Biochemist: The target is an HTH arsR-type domain-containing protein from a Candidatus Lokiarchaeota archaeon.

Target sequence: MEESKKDKIRLIKKQFRKNTIYKFLQENMEIIANEDRFLILNLLNEKPCLLSDIEEALKKSQPSISHHLRILEKQNLIESNQKGKFKEYSISKQSFEKLLSIWNQWFHEIRLKDF

Starting nanobody, numbered sequentially: QVQLVESGGGLVQAGGSLRLSCAASGFTIDVSDSHWYRQAPGKEREWVAAIEFLEDSTHYADSVKGRFTISRDNAKNTVYLQMNSLKPEDTAVYYCNVEKPYFLKGVKNYWGQGTQVTVSS

Predicted complex (target, then binder):
């Protein structure tokens, strides 16, 4: 594929995704708004945790917490690292920095709109 | 006033290096995709490099891969193109483009006026 044609194809794909920051923000806000997931994120913001640490803190069943961790990991809001037979979970700083940038832009656009 | 201003072009010998800058005013380059294009005399404008926000990725035309590096500094509101191992074939006017999505205004494209790069043999 010629360089000019590759460039055109990439631009077309971007047009189909032109509201991607809207979708990205909305999807992440929906995921974060769940009470259990919000609490999990706050725990992991303080330090990386094992599943058992999160169970103890939230006093919720392991299947319930594992469900939330899978949702958060699939959205790249948290990361996991295998420690022996256990997973250790931590906040994805890169993803939250990206969200902060998009959130600040959204808030700025709304705040500047008088109507 | 909204604008992009390229700088850092000039005359350089083959094998040399230049760093182009593209400074934005009136909008932020955060939450945007930035590109470099170039146009040699008598030729169509061609894409050179991209840095993409959501994907956290950089891309390059085959002709410059391994020699050029696109980057950005949000604090200085500036996009860069580091050009190493320059060849006479790199002689062109280089243009900066920033494609910025807005929630309420759609996608805006900003273009600079261009900066001349001349590579002598």
């Amino acid at each position: 594929m010629e360089e000019s044609k590759k460039d055109k194809i990439r631009l077309i794909k971007k047009q189909f995704r032109k509201n991607t920051i809207y979708k990205f923000l909305q999807e992440n806000m929906e995921i974060i708004a769940n009470e259990d997931r919000f609490l999990i994120l706050n725990l992991l913001n303080e330090k990386p945790c094992l599943l058992s640490d999160i169970e103890e803190a939230l006093k919720k069943s392991q299947p319930s917490i594992s469900h939330h961790l899978r949702i958060l990991e699939k959205q790249n809001l948290i990361e996991s690292n295998q420690k022996g037979k256990f997973k250790e979970y931590s906040i994805s700083k890169q993803s939250f920095e990206k969200l902060l940038s998009i959130w600040n832009q959204w808030f700025h656009e709304i705040r500047l709109k008088d109507f | 006033q909204v604008q992009l201003v390229e700088s850092g072009g000039g005359l350089v010998q083959a094998g040399g290096s230049l760093r182009l800058s593209c400074a934005a005013s009136g909008f932020t380059i955060d939450v945007s995709d930035s590109h470099w294009y170039r146009q040699a005399p008598g030729k169509e404008r061609e894409w050179v490099a991209a840095i993409e926000f959501l994907e956290d990725s950089t891309h390059y035309a085959d002709s410059v891969k391994g020699r050029f590096t696109i980057s950005r500094d949000n604090a200085k509101n500036t996009v860069y193109l580091q050009m190493n191992s320059l060849k006479p074939e790199d002689t062109a006017v280089y243009y900066c483009n920033v494609e910025k999505p807005y929630f309420l205004k759609g996608v805006k494209n900003y273009w600079g006026q261009g900066t001349q790069v001349t590579v002598s043999s």

Structural biologist: Every structure and outcome here is computed rather than measured.

Biochemist: Does predicted binding rise with asparagine in place of the binder's Asp33, isoleucine in place of Phe53 and histidine in place of Glu55?

Structural biologist: No, it falls. Only Phe53, in CDR2, has steady contacts beforehand, against target Lys98, Ser101 and Ile102. Losing its ring may matter, but the edits come together and the variant has no reliable pose.

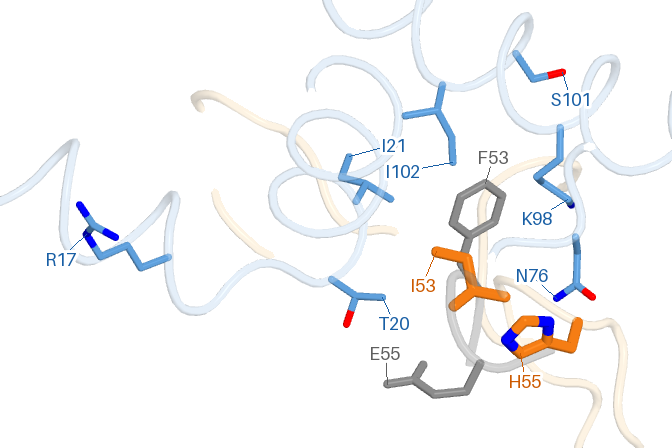
Isoleucine in place of Phe53 and histidine in place of Glu55 near target Lys98, Ser101 and Ile102, with old side chains gray, new ones orange and target residues blue. Only one of the repeated predictions is pictured each time, with dashes for its possible hydrogen bonds; only those that persist from model to model count as bonds in the text.

Biochemist: Which way does affinity shift with aspartate in place of Glu52, glycine in place of Lys100 and valine in place of Phe103?

Structural biologist: Sharply downward, the prediction says. In the incumbent's CDR3, Lys100 hydrogen-bonds to target Gln105, while Phe103 nestles among target Ile21, Tyr22, Leu25, Ile102, Trp106 and Glu109. Both side chains shrink, plausibly removing support, though the new placement is uncertain.

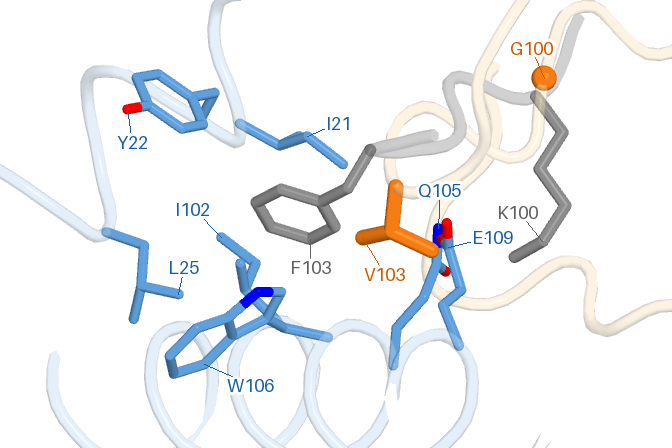
Valine in place of Phe103 and glycine in place of Lys100, overlaid on the earlier pose near target Tyr22, Gln105 and Trp106.

Biochemist: Can a variant with leucine in place of Asp30, aspartate in place of Glu52 and valine in place of Phe103 out-bind the incumbent?

Structural biologist: No, it is predicted to fall short, with no dependable pose. Leucine cannot reproduce the side-chain hydrogen bond from CDR1's Asp30 to target Ser101, and valine offers less surface than phenylalanine. Either could contribute.

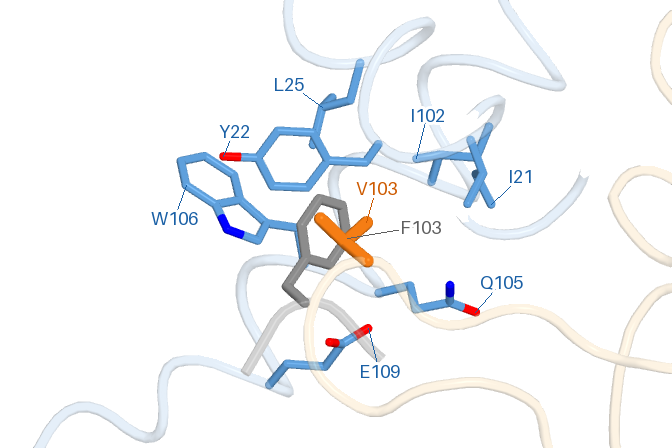
Valine in place of Phe103 near target Ile21, Tyr22 and Trp106.

Biochemist: Do threonine in place of Ser57, histidine in place of Pro101 and phenylalanine in place of Leu104 make the binder less effective?

Structural biologist: No, it is predicted to be about equally effective. Phe104 keeps leucine's contacts with target Glu109 and adds Trp106 and Ile110. His101 still touches target Ile21 but loses the backbone hydrogen bond to Gln105, and position 57 stays out of contact. Gains and losses may cancel; the incumbent stays.

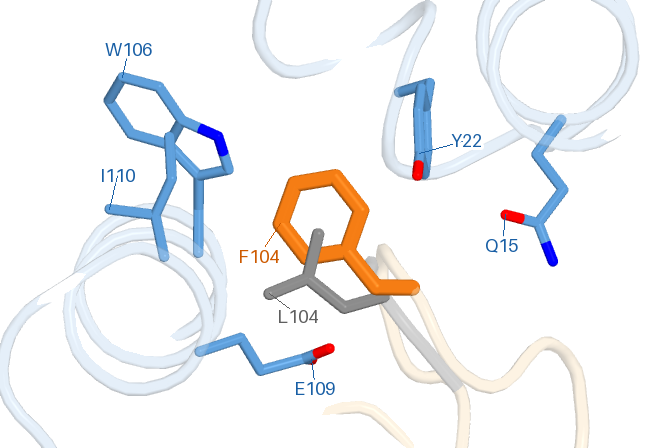
Phenylalanine in place of Leu104 near target Trp106, Glu109 and Ile110, with the old binder overlaid on the new pose.

Biochemist: With isoleucine in place of Val31 and glutamate in place of Phe103, how does the binder compare?

Structural biologist: Its predicted binding is far worse, and its placement unresolved. Val31 normally rests against target Ile21, Ser101, Ile102 and Gln105. Isoleucine might crowd that spot, while glutamate would bring negative charge into a largely hydrophobic patch beside target Glu109.

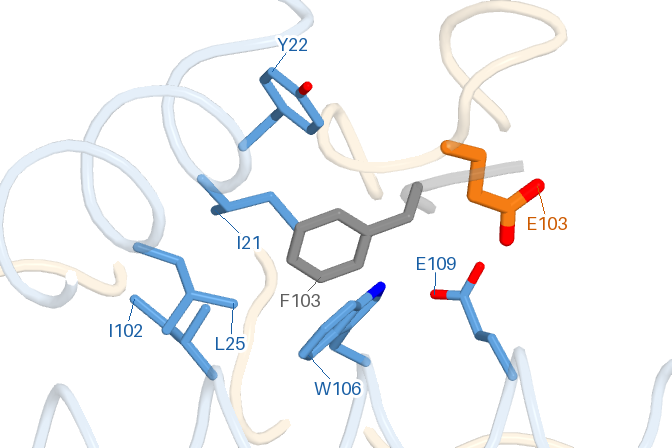
Glutamate in place of Phe103, overlaid on the earlier pose near target Leu25, Trp106 and Glu109.

Biochemist: With leucine in place of Val31 and tryptophan in place of Asp33, is binding tightened or loosened?

Structural biologist: Loosened, by the look of the prediction. Both edits enlarge CDR1, one where valine already meets the target and one at a position without steady contact. Crowding is possible, but no trustworthy pose shows it.

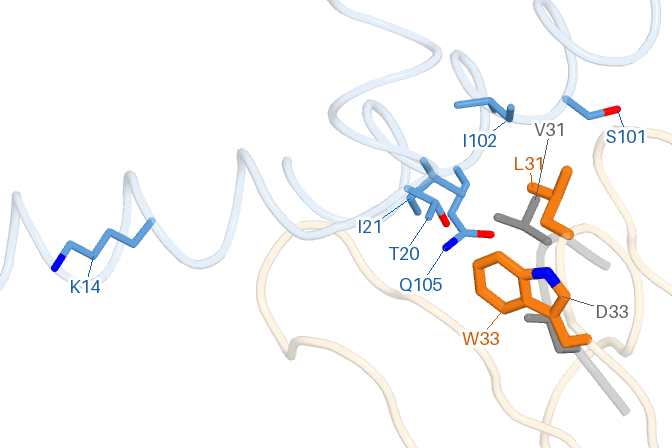
Leucine in place of Val31 and tryptophan in place of Asp33 near target Lys14, Ile21 and Ile102.

Biochemist: Does binding rise with threonine in place of Asp30, tyrosine in place of Phe103 and proline in place of Val107?

Structural biologist: No, it is predicted to fall steeply. Threonine alters the partner of target Ser101, tyrosine adds a hydroxyl to the packed ring, and proline constrains CDR3 at a position without steady contact. With the pose uncertain, I cannot single out a cause.

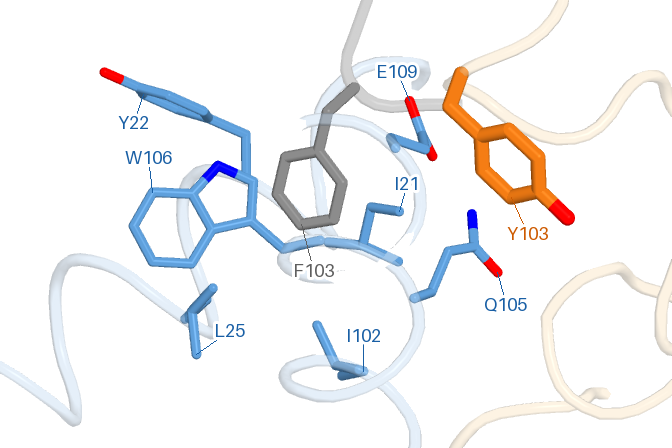
Tyrosine in place of Phe103, overlaid on the earlier pose near target Ile21, Tyr22 and Trp106.

Biochemist: Where does affinity go with glycine in place of Leu54 and isoleucine in place of Val107?

Structural biologist: Downward in the prediction, without a clear pose. Leu54 lies against target Thr20, Ile21 and Phe24, and its backbone hydrogen-bonds to Lys98. Glycine gives up that packing and makes CDR2 more flexible, a likely cost, though the other edit is not excluded.

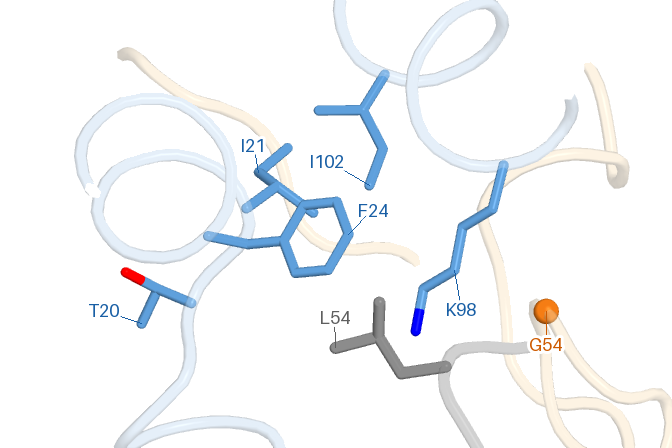
Glycine in place of Leu54 near target Thr20, Ile21 and Phe24.

Biochemist: Can leucine in place of Phe53, with asparagine in place of Phe103, beat the incumbent?

Structural biologist: No, predicted binding falls far short. Both rings flanking target Ile102 go at once, and small, polar asparagine seems poorly suited to a hydrophobic patch. That is inference, since the variant cannot be placed reliably.

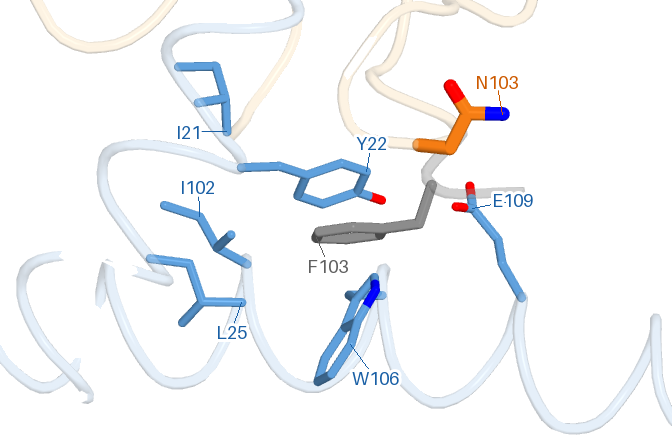
Asparagine in place of Phe103 near target Leu25, Ile102 and Trp106.

Biochemist: Do proline in place of Asp30, tryptophan in place of Tyr102 and valine in place of Leu104 weaken the binder?

Structural biologist: Yes, considerably, according to the prediction. Proline removes the group that bonds to target Ser101. Tyr102 and Leu104 both lean on target Glu109, and Leu104 also bonds to it through the backbone. Reshaping them could disturb that arrangement, but the new contacts are unknown.

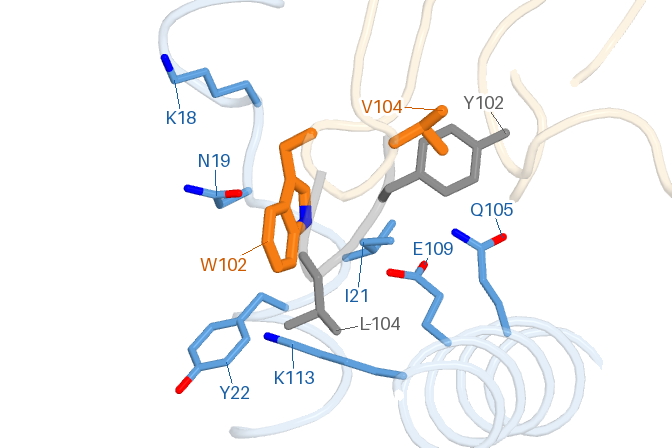
Tryptophan in place of Tyr102 and valine in place of Leu104, overlaid on the earlier pose near target Gln105 and Glu109.

Biochemist: How does the binder fare with isoleucine in place of Val31 and aspartate in place of Glu52?

Structural biologist: It is predicted to bind worse, with no settled pose. Glu52 has no steady contact to lose. Every variant enlarging Val31 has lost ground, suggesting limited room beside target Ile102, although none tests that edit alone.

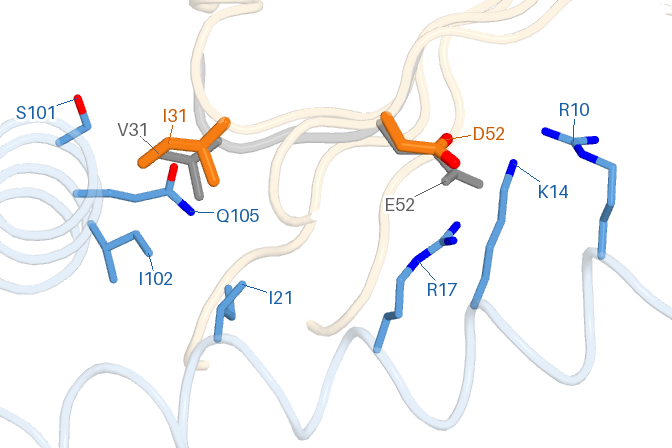
Isoleucine in place of Val31 and aspartate in place of Glu52 near target Arg17, Ile21 and Ile102.

Biochemist: Is binding tightened or loosened by tyrosine in place of His35, tryptophan in place of Glu55 and leucine in place of Val107?

Structural biologist: Seemingly neither, in the prediction. Trp55 reaches target Phe24 and Asn76, while the other two remain out of contact. The pose shifts, and target Ile21 gains binder Phe53 but loses Val31 and Phe103. The added surface apparently buys nothing overall, so the incumbent stays.

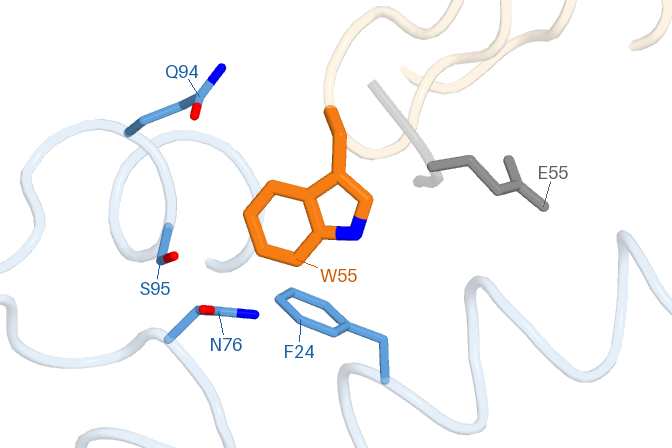
Tryptophan in place of Glu55 near target Phe24 and Asn76, with the old binder overlaid on the new pose.

Biochemist: Does binding rise with isoleucine in place of Leu54 alone?

Structural biologist: No, predicted binding stays flat. Isoleucine retains the packing against target Thr20, Ile21 and Phe24 and the backbone bond to Lys98, though binder Phe53 slips off target Ser101. Either aliphatic shape seems to serve, and leucine remains.

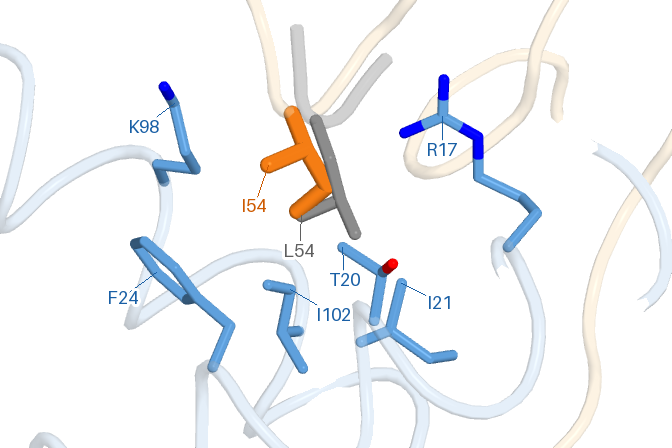
Isoleucine in place of Leu54 near target Thr20, Ile21, Phe24 and Lys98.

Biochemist: Which way does arginine in place of Phe103 move affinity?

Structural biologist: Downward, the model suggests. The pose shifts, and Arg103 has only a backbone hydrogen bond to target Asn19, with all the ring's packing gone. Binder Pro101 also loses its bond to target Gln105. A flexible, charged chain appears a poor substitute for an aromatic face here.

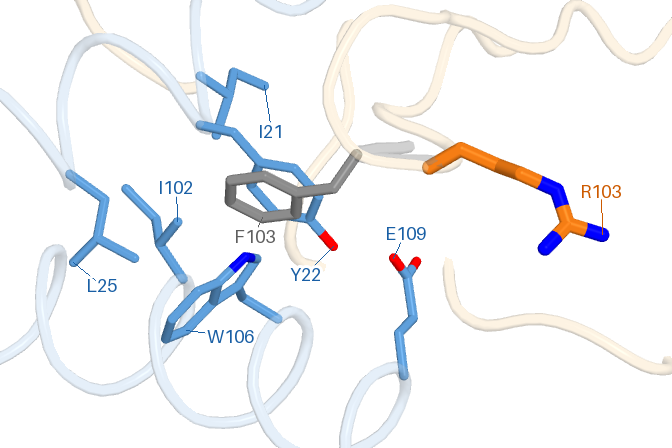
Arginine in place of Phe103 near target Ile21, Tyr22 and Trp106.

Biochemist: Can leucine in place of Asp30 and valine in place of Phe103 together out-bind the incumbent?

Structural biologist: No, the prediction falls short, and the pose is doubtful. This pair also loses ground when Glu52 is edited, so that third edit is not needed for a decline. The bond to target Ser101 and the ring's packing remain inseparable suspects.

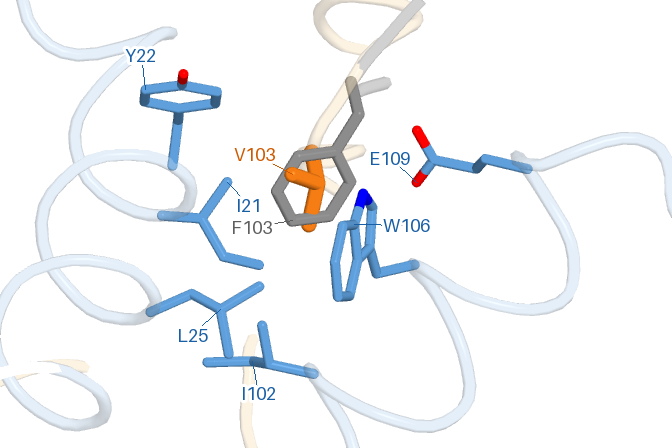
Valine in place of Phe103 beside target Leu25, Ile102 and Trp106.

Biochemist: Do tyrosine in place of Leu54 and asparagine in place of Tyr102 make the binder less effective?

Structural biologist: Yes, far less, as predicted. Tyrosine may be too bulky for leucine's place by target Ile21 and Phe24, while asparagine offers less surface to target Glu109. No credible pose distinguishes those explanations.

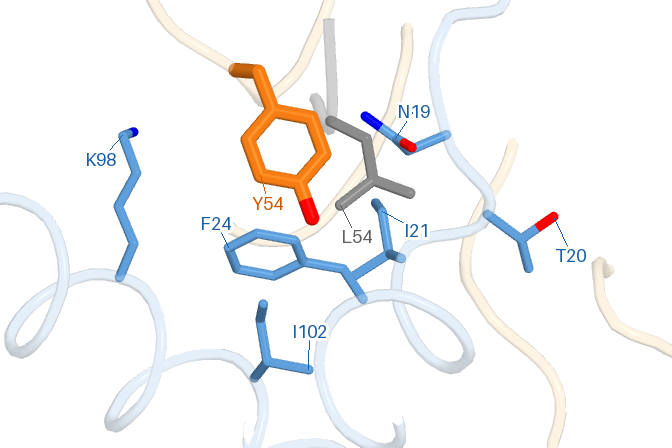
Tyrosine in place of Leu54 near target Thr20, Ile21 and Phe24.

Biochemist: With only tyrosine in place of Phe103, how does the binder compare?

Structural biologist: It is predicted to bind better and becomes the incumbent. In a shifted pose, the ring gives up target Ile21, Leu25 and Ile102 but keeps Tyr22 and Trp106. The backbone hydrogen bond to target Glu109 persists, and another forms with Lys18. Binder Asp33 gains a salt bridge to target Arg17, while binder Asp30 loses its bond to Ser101.

The hydroxyl may favor this new seating while preserving aromatic packing. The earlier decline with this same tyrosine therefore seems to involve its companion edits, threonine at 30 and proline at 107.

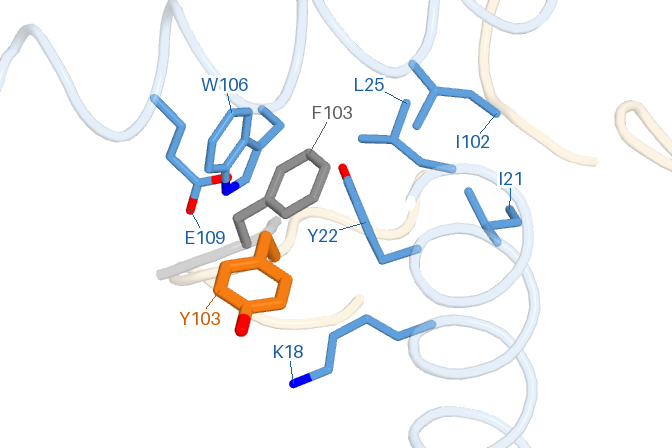
Tyrosine in place of Phe103 near target Lys18, Tyr22, Trp106 and Glu109.

Biochemist: Building on that, is binding tightened or loosened by serine in place of Glu99, tyrosine in place of Pro101 and arginine in place of Lys105?

Structural biologist: Tightened, by the look of the prediction, and all three carry forward. Glu99 only grazes target Lys14, whereas serine packs against it and forms a hydrogen bond. Tyr101 extends proline's packing on target Lys18 and Ile21 to Lys14 and Arg17, whose long side chains suit a ring, though a backbone bond to Gln105 goes. Arg105 keeps lysine's backbone bond to target Glu109 and adds a salt bridge. Any of them could contribute.

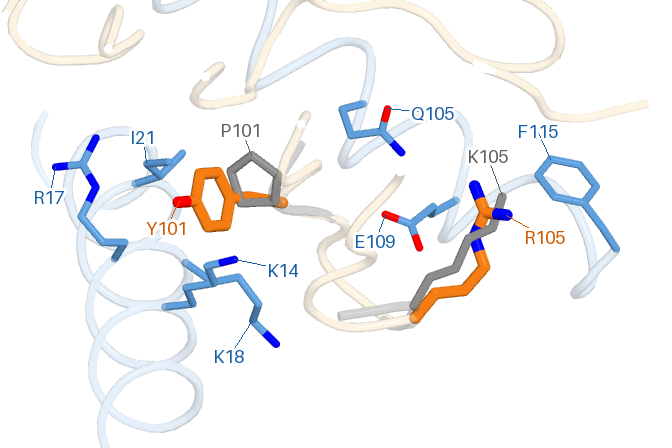
Tyrosine in place of Pro101 and arginine in place of Lys105 near target Lys14, Arg17, Lys18 and Glu109.

Biochemist: Does binding rise with tryptophan in place of Phe53 and aspartate in place of Asn109?

Structural biologist: Yes, it rises in the prediction, and both are kept. Trp53 retains the packing against target Lys98, Ser101 and Ile102, with a backbone hydrogen bond to Lys98 as well. Binder Asp109 turns asparagine's hydrogen bond with target Lys14 into a salt bridge and adds another to Arg10. Framework Glu44 also pairs with target Lys6. Charge complementarity and a broader ring may both help.

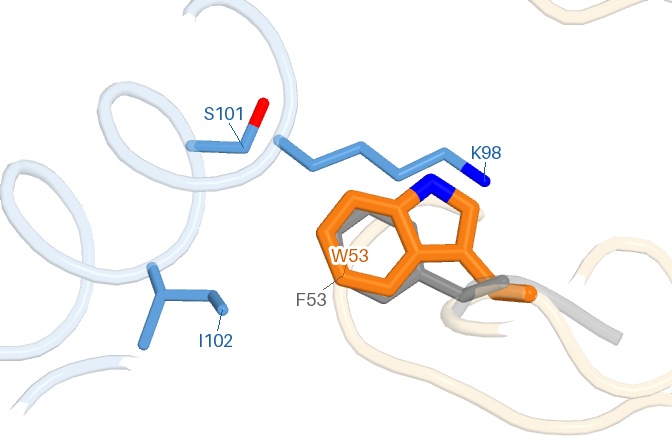
Tryptophan in place of Phe53 near target Lys98, Ser101 and Ile102.

Biochemist: Which design is best overall?

Structural biologist: That last variant, combining Trp53, Ser99, Tyr101, Tyr103, Arg105 and Asp109. It is predicted to bind far better than the start, with a confidently modelled interface.

Final sequence: QVQLVESGGGLVQAGGSLRLSCAASGFTIDVSDSHWYRQAPGKEREWVAAIEWLEDSTHYADSVKGRFTISRDNAKNTVYLQMNSLKPEDTAVYYCNVSKYYYLRGVKDYWGQGTQVTVSS

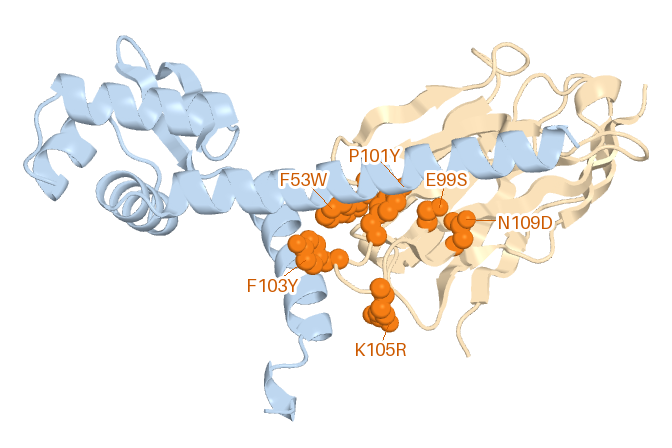
The final complex, with the target pale blue, the binder pale orange and side chains differing from the start as orange spheres.

Biochemist: What does this target want from a binder?

Structural biologist: The predictions favor aromatic and aliphatic packing bordered by complementary charges. Binder position 103 wants a ring against target Tyr22 and Trp106, preferably tyrosine, the only gain isolated to one edit. A large aromatic at 53 suits target Lys98, Ser101 and Ile102, and leucine or isoleucine at 54 suits Ile21 and Phe24.

The target's basic stretch from Arg10 to Lys18 is well met by binder Ser99, Tyr101 and the acidic Asp33, Glu55 and Asp109. Target Glu109 takes binder Arg105 and backbone hydrogen bonds from CDR3.

Avoid small or charged residues at 103. More tentatively, since these edits never come alone, avoid enlarging Val31, replacing Asp30 or Tyr102, putting glycine or tyrosine at 54, or restricting CDR3 with proline at 107.